Student: The target is the phage gp6-like head-tail connector protein from Acinetobacter.

Target sequence: MSDYNITLEKLKQYLSVVHSRDDQFIESLIQVAIEDVQNCIDRRFDDPTTWGNIALVDPSNNIPAPLEAAVKMVVDDLYHNRSTQFDKSLFDNKTFTRLFSPYRKMGV

Starting minibinder: SEIIEAFRDFIERKAPPGSPEAQRLRRHARILFDLMRDNPEYRDVDKRMLGAVIEEYFPDDPEVIELKKRIQ

Backbone model:
Amino acid sequence: MSDYNITLEKLKQYLSVVHSRDDQFIESLIQVAIEDVQNCIDRRFDDPTTWGNIALVDPSNNIPAPLEAAVKMVVDDLYHNRSTQFDKSLFDNKTFTRLFSPYRKMGV
Amino acid sequence: SEIIEAFRDFIERKAPPGSPEAQRLRRHARILFDLMRDNPEYRDVDKRMLGAVIEEYFPDDPEVIELKKRIQ
Repeated sequence: MSDYNITLEKLKQYLSVVHSRDDQFIESLIQVAIEDVQNCIDRRFDDPTTWGNIALVDPSNNIPAPLEAAVKMVVDDLYHNRSTQFDKSLFDNKTFTRLFSPYRKMGV
Repeated sequence: SEIIEAFRDFIERKAPPGSPEAQRLRRHARILFDLMRDNPEYRDVDKRMLGAVIEEYFPDDPEVIELKKRIQ
């Protein structure tokens, strides 16, 4: 259970969801989104050997706020119809990329 | 924060709640607004992102030019 203080309650307000019928589904999407963001930066929140000189997770179990925002955006797209947004993916890629790029692991 | 509120007001007027694309823009914009509100060290970094988002969604709107000038 490594949610990095990214809670169901936080997500529901941004998803505009007021019912509880999808709570377990949304929690599973949070885990998928965390995995996606880790893949984008090529670093693991649960493996400090991947952090380089970045303190990726603080002592309170928080990830950087821009990465948390990126997780929220991925959850929103997964929940609300990611397929209906293909024509707008350039804006999302640009926004999403700006959020995670500072934390990306440098290549060789 | 005055410039952030101006962007929020623009999005709310130009992206009516009836379309899925407008609703998505509003939800993602709120995520960005809260990021900048709650983390002052990120405000200047993300202002250009807001400008880019509204320009990509409303490229022919003359109000976009005025809002981007206020980013400075």

All structures and binding effects discussed here are computed, and none is measured.

The first trial is R24->K, in the binder's second helix. How does it fare?

Tutor: It is disfavored by the calculation. Lysine keeps the salt bridge that arginine makes with target D77, but binder H28 loses its hydrogen bond to that aspartate. Charge alone seems insufficient, and arginine's broader guanidinium group may fit better. The starting design remains the current lead.

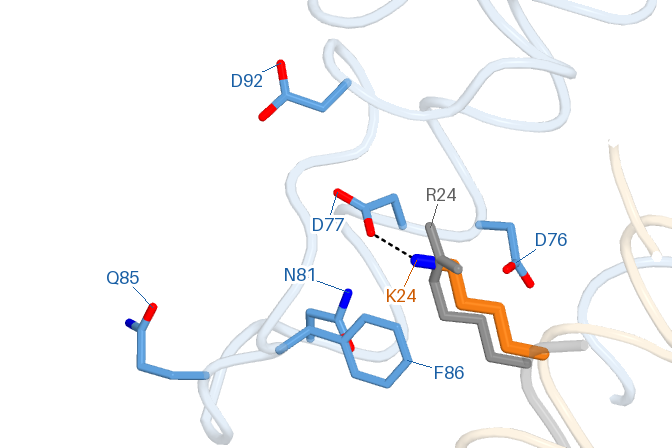
R24->K near target D76 and D77, with the old side chain in gray, the new one in orange and target residues in blue. Here and below, any dashes link polar atoms that lie close in one sampled model; some don't hold up in repeat predictions, and the text doesn't count them.

Student: What about R24->S at the same position?

Tutor: This underperforms in silico too. Serine is short and uncharged, so the salt bridge to target D77 gives way to glancing contact with target D76 and K88. R24 stays.

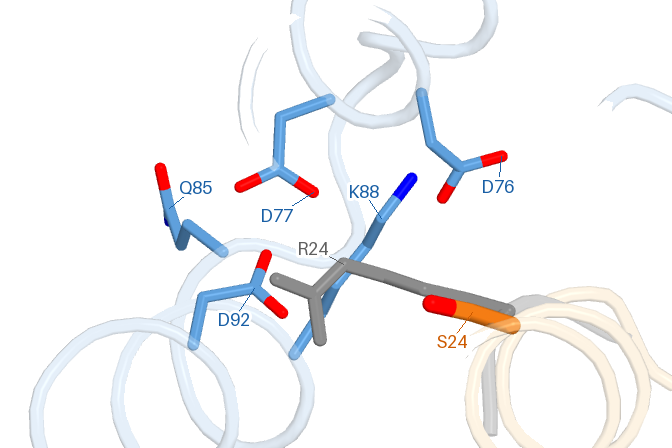
R24->S beside target D76, D77 and K88.

Student: What does V53->L do in the third helix?

Tutor: It outperforms the start in silico and becomes the current lead. Valine only grazes target T95, whereas leucine packs against it and gains a hydrogen bond involving the backbone. The extra reach probably helps, even though binder H28 loses its bond to target D77 and binder L32 comes away from T95.

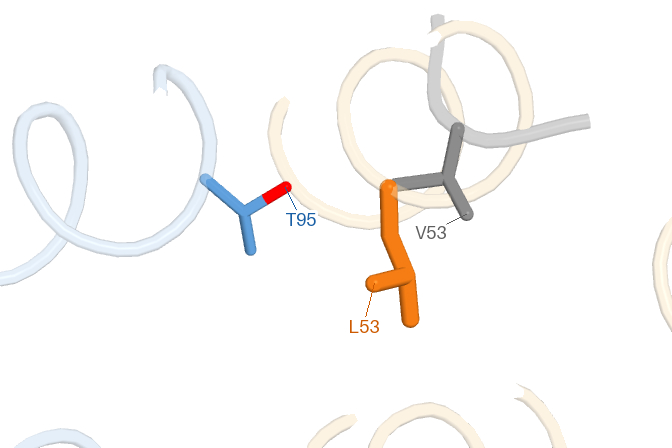
V53->L next to target T95.

Student: How about Q23->E + M49->W, in the second and third helices?

Tutor: The calculation favors the pair, and both join the current lead. Position 23 has no lasting target contact with either residue. Tryptophan keeps methionine's packing on target R98 and L99, reaches target P66, and adds backbone-mediated hydrogen bonds with target T95 and R98. A large ring with an NH donor plausibly suits this patch, but neither edit is tried alone, so the credit cannot be divided.

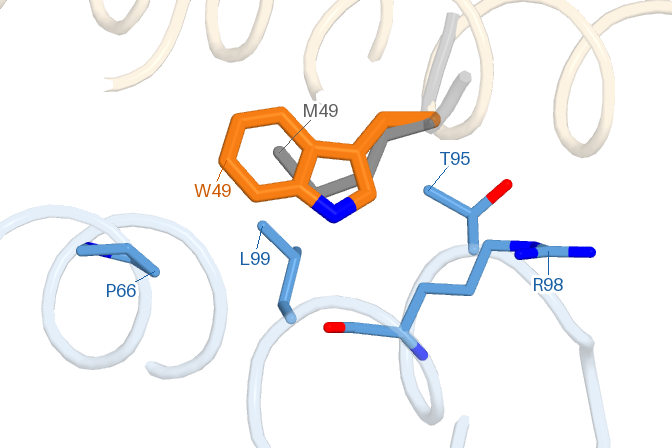
M49->W among target P66, T95, R98 and L99.

Student: And E56->Y, further along the third helix?

Tutor: It underperforms by a wide margin in silico. Glutamate hardly meets target N93, while tyrosine packs on target K88 and N93 and hydrogen-bonds to the backbone of S89. Binder R24 gains contacts with target F86 and K88, and binder E21 ends up near the like-charged target D87. That repulsion may contribute, but the added contacts do not readily explain so large a drop. E56 is kept.

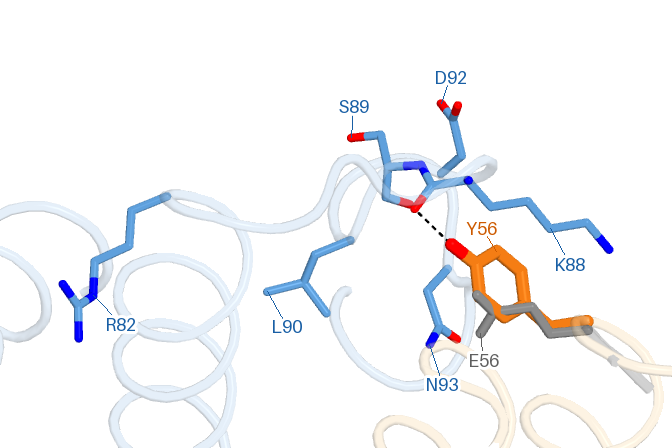
E56->Y near target K88, S89 and N93.

Student: What happens with L53->I?

Tutor: The calculation strongly disfavors it, so leucine stays. Isoleucine still packs on target T95, but the backbone hydrogen bond disappears. Like the original valine, it branches close to the main chain, which may suit this helical position less well than leucine's shape.

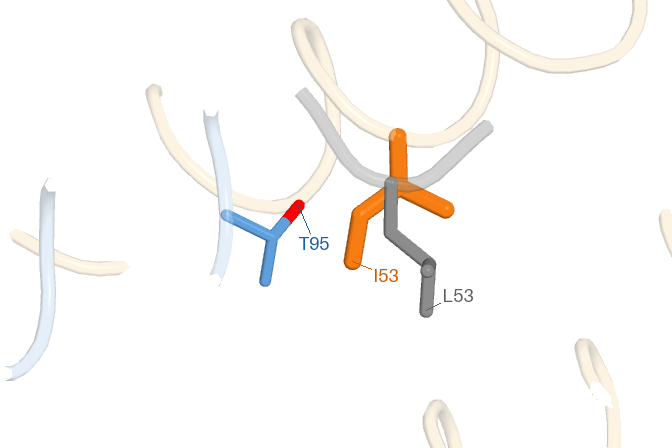
L53->I beside target T95.

Student: Next is I31->Y + L53->Q, in the second and third helices.

Tutor: This pair is heavily disfavored by the calculation and is dropped. In the current lead, I31 nestles among target Y14, A69, K72 and M73, and L53 lies against target T95. The variant cannot be placed reliably on the target, so its contacts are unknown. Added bulk at 31 or polarity at 53 could be responsible.

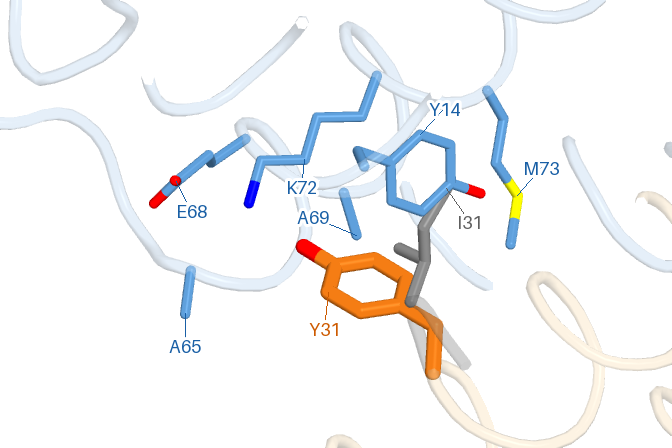
I31->Y with target Y14, A69, K72 and M73.

Student: How does L35->I + E56->A compare?

Tutor: It underperforms the current lead in silico, and neither edit is kept. In the second helix, L35 packs on target A65 and P66, while isoleucine trades P66 for A69. Binder Y42 picks up target A65, and alanine at 56 gives up a faint contact with target N93. The altered packing may be the cost, though the two edits are not separated.

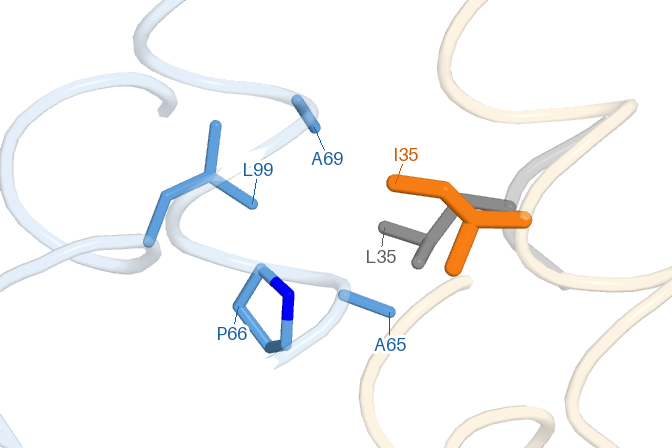
L35->I near target A65, P66 and A69.

Student: What about E21->D, early in the second helix?

Tutor: The calculation disfavors it, and E21 remains. Glutamate just brushes target F86, and the shorter aspartate has no stable contact. So small a change at the interface explains little. Aspartate's weaker tendency to form helices is one possible reason.

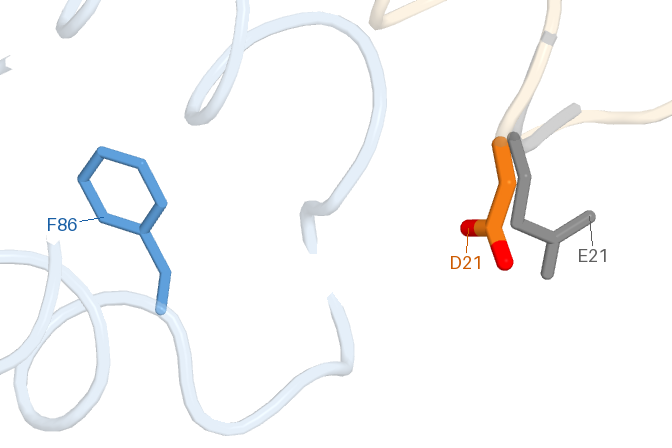
E21->D near target F86.

Student: And the second-helix neighbors R30->F + I31->V?

Tutor: Together they fall far below the current lead in silico and are discarded. R30 ordinarily hydrogen-bonds to the backbone of target Q13 and rests on target Y14, which I31 also touches. No dependable binding arrangement emerges for the variant. Phenylalanine cannot supply that hydrogen bond and valine fills less space, so either or both could be at fault.

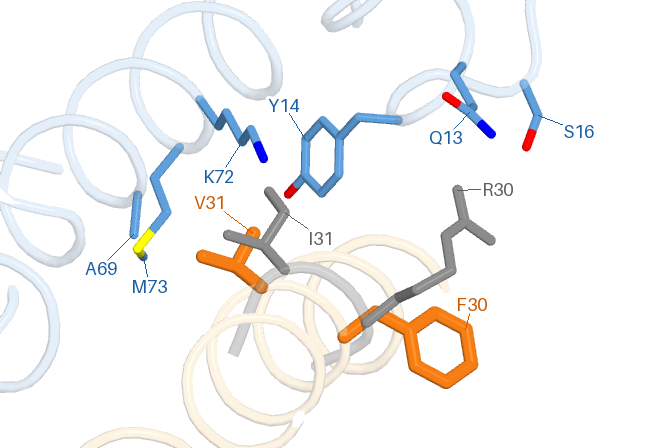
R30->F + I31->V near target Q13, Y14, A69, K72 and M73.

Student: What does H28->K do in that helix?

Tutor: It is sharply disfavored by the calculation. Histidine packs on target M73 and D76 and hydrogen-bonds to D76. Lysine exchanges all of this for a salt bridge with target D77, already the partner of binder R24. A compact ring that both packs and bonds appears more valuable here than another charge, and H28 stays.

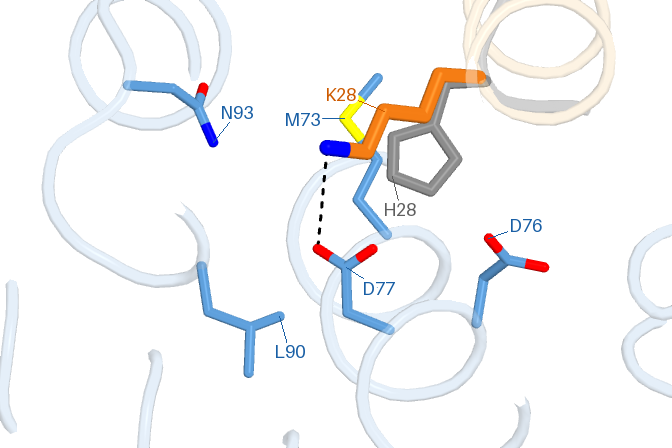
H28->K beside target M73, D76 and D77.

Student: What if I31->Y is made alone?

Tutor: It underperforms badly in silico, so I31 is retained. Tyrosine keeps target Y14 and M73 and packs and hydrogen-bonds with target D76, but leaves A69 and K72. Its neighbors suffer as well: binder R27 loses packing on target L15, H28 loses packing on target D76, and R30 loses its bond to target Q13. The ring is probably too large for the site. This edit could account for the earlier result with L53->Q, although glutamine's own effect remains unknown.

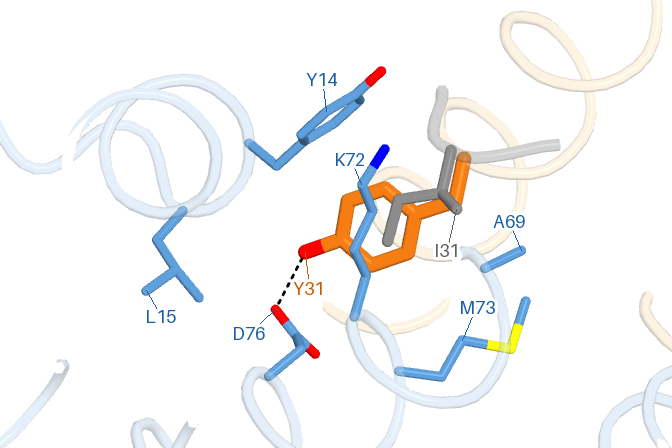
I31->Y among target Y14, A69, K72, M73 and D76.

Student: How does D46->L fare in the third helix?

Tutor: It is favored by the calculation and enters the current lead. Aspartate has no persistent target contact, whereas leucine packs on target P66, and the binder shifts. Binder L35 moves from target A65 to E68 and A69, while binder N39 settles on A65. Hydrogen bonds are lost between binder Y42 and target Y103, and between binder L53 and target T95. Covering the nonpolar proline in this new position apparently outweighs those losses.

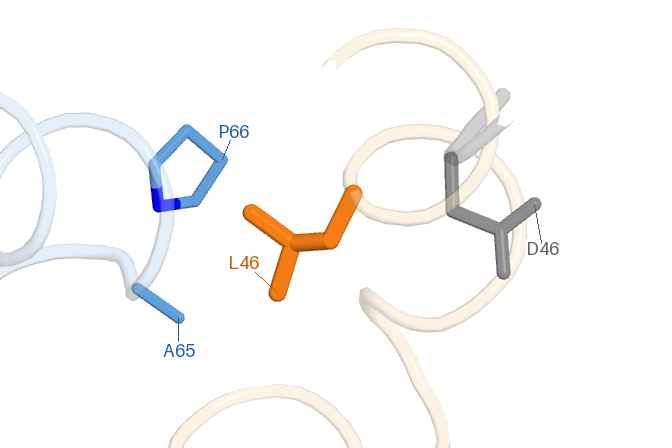
D46->L next to target A65 and P66.

Student: What about N39->S + E56->A?

Tutor: The calculation rates it about level with the current lead, which stays as it is. In the loop before the third helix, serine loosens asparagine's packing on target A65. Alanine at 56 only skims target K88 and N93, much as glutamate skims N93, and binder W49 gains target L90. Both positions seem to tolerate a smaller residue, unless their effects cancel. That hints that L35->I caused the earlier decline, though in a different background.

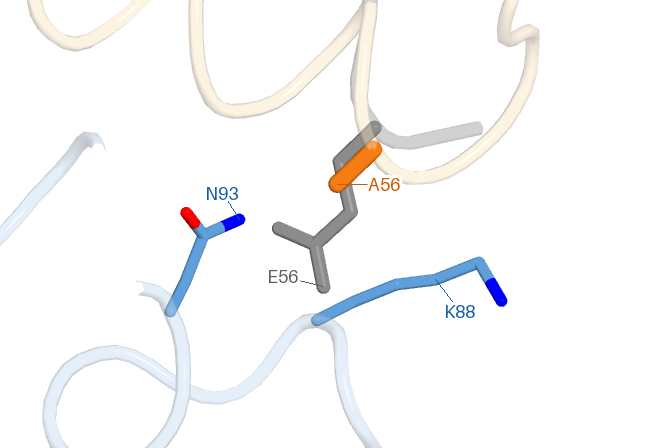
E56->A near target K88 and N93.

Student: And Y42->G, in the third helix?

Tutor: This is strongly disfavored by the calculation, and Y42 stays. Tyrosine covers target P64, A65 and P66, while glycine holds no contact. The binder moves, and its L35, L46 and W49 lose target E68, P66 and L99 respectively. New packing by binder L35 and V45, and a salt bridge from binder E55 to target R98, do not compensate. The ring likely steadies this end of the interface, and glycine may also weaken the helix.

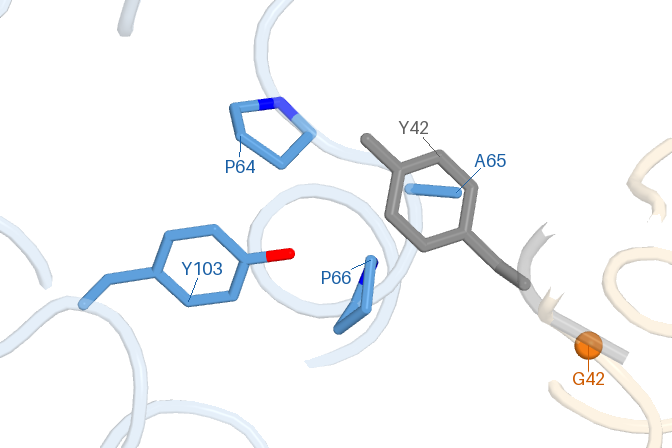
Y42->G beside target P64, A65 and P66.

Student: What comes of D34->M + W49->F, in the second and third helices?

Tutor: The pair greatly underperforms in silico and is not kept. Methionine still packs on target Y14 but lacks aspartate's hydrogen bond to it. Phenylalanine leaves target R98, keeps L99, and adds P66, A69, F96 and F100. Binder R27 and R30 lose packing on target L15 and Y14 respectively, although H28 and R30 gain hydrogen bonds. Disturbance around Y14 may matter, but neither edit can be singled out.

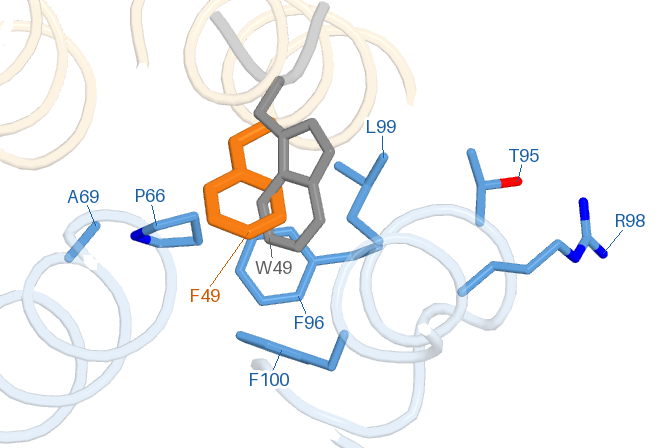
W49->F among target P66, A69, F96, R98, L99 and F100.

Student: How about Y42->V?

Tutor: The calculation disfavors it, though less severely than glycine, and tyrosine remains. Valine holds on to target P66 but loses P64 and A65. The order of tyrosine, valine and glycine suggests that broader coverage of this patch helps.

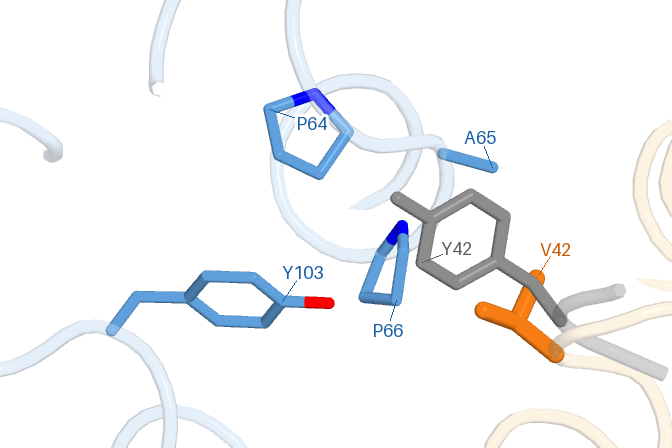
Y42->V near target P64, A65 and P66.

Student: Which design is best overall?

Tutor: The one carrying Q23->E + D46->L + M49->W + V53->L. It far outperforms the start in silico, and its interface is predicted with confidence.

Final sequence: SEIIEAFRDFIERKAPPGSPEAERLRRHARILFDLMRDNPEYRDVLKRWLGALIEEYFPDDPEVIELKKRIQ

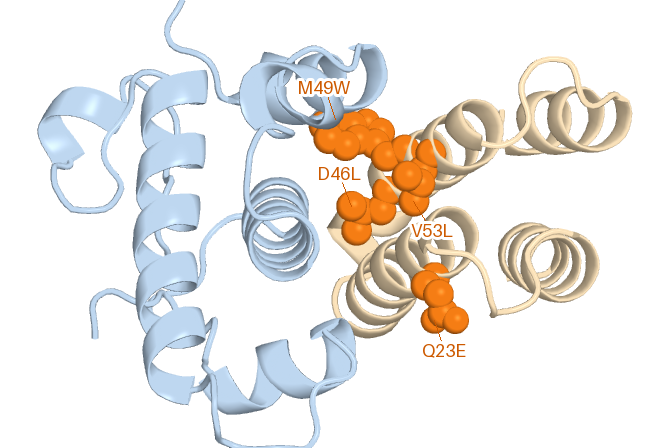
The final complex, with the target in pale blue, the binder in pale orange and the side chains that differ from the start as orange spheres.

Student: What does this target want from a binder?

Tutor: Along the binder's second helix, the predictions favor arginine at 24 facing target D77, histidine at 28 against target M73 and D76, and isoleucine at 31 among target Y14, A69, K72 and M73. Binder R27 pairs with target D76, though it is never varied. R30 and D34 bond to target Q13 and Y14, and L35 packs on target E68 and A69, but these three are changed only alongside other edits.

On the third helix, the predictions favor generous nonpolar surfaces: tyrosine at 42 over target P64 to P66, leucine at 46 on P66, and probably tryptophan at 49 against target R98 and L99. Leucine is preferred at 53, although in the final model it is binder A52 that packs on target T95.

They argue against lysine at 24 or 28, serine at 24, aspartate at 21, tyrosine at 31 or 56, small residues at 42, and valine or isoleucine at 53. Added contacts alone do not ensure better predicted binding, especially when the packing around target Y14, M73 and P66 is disturbed.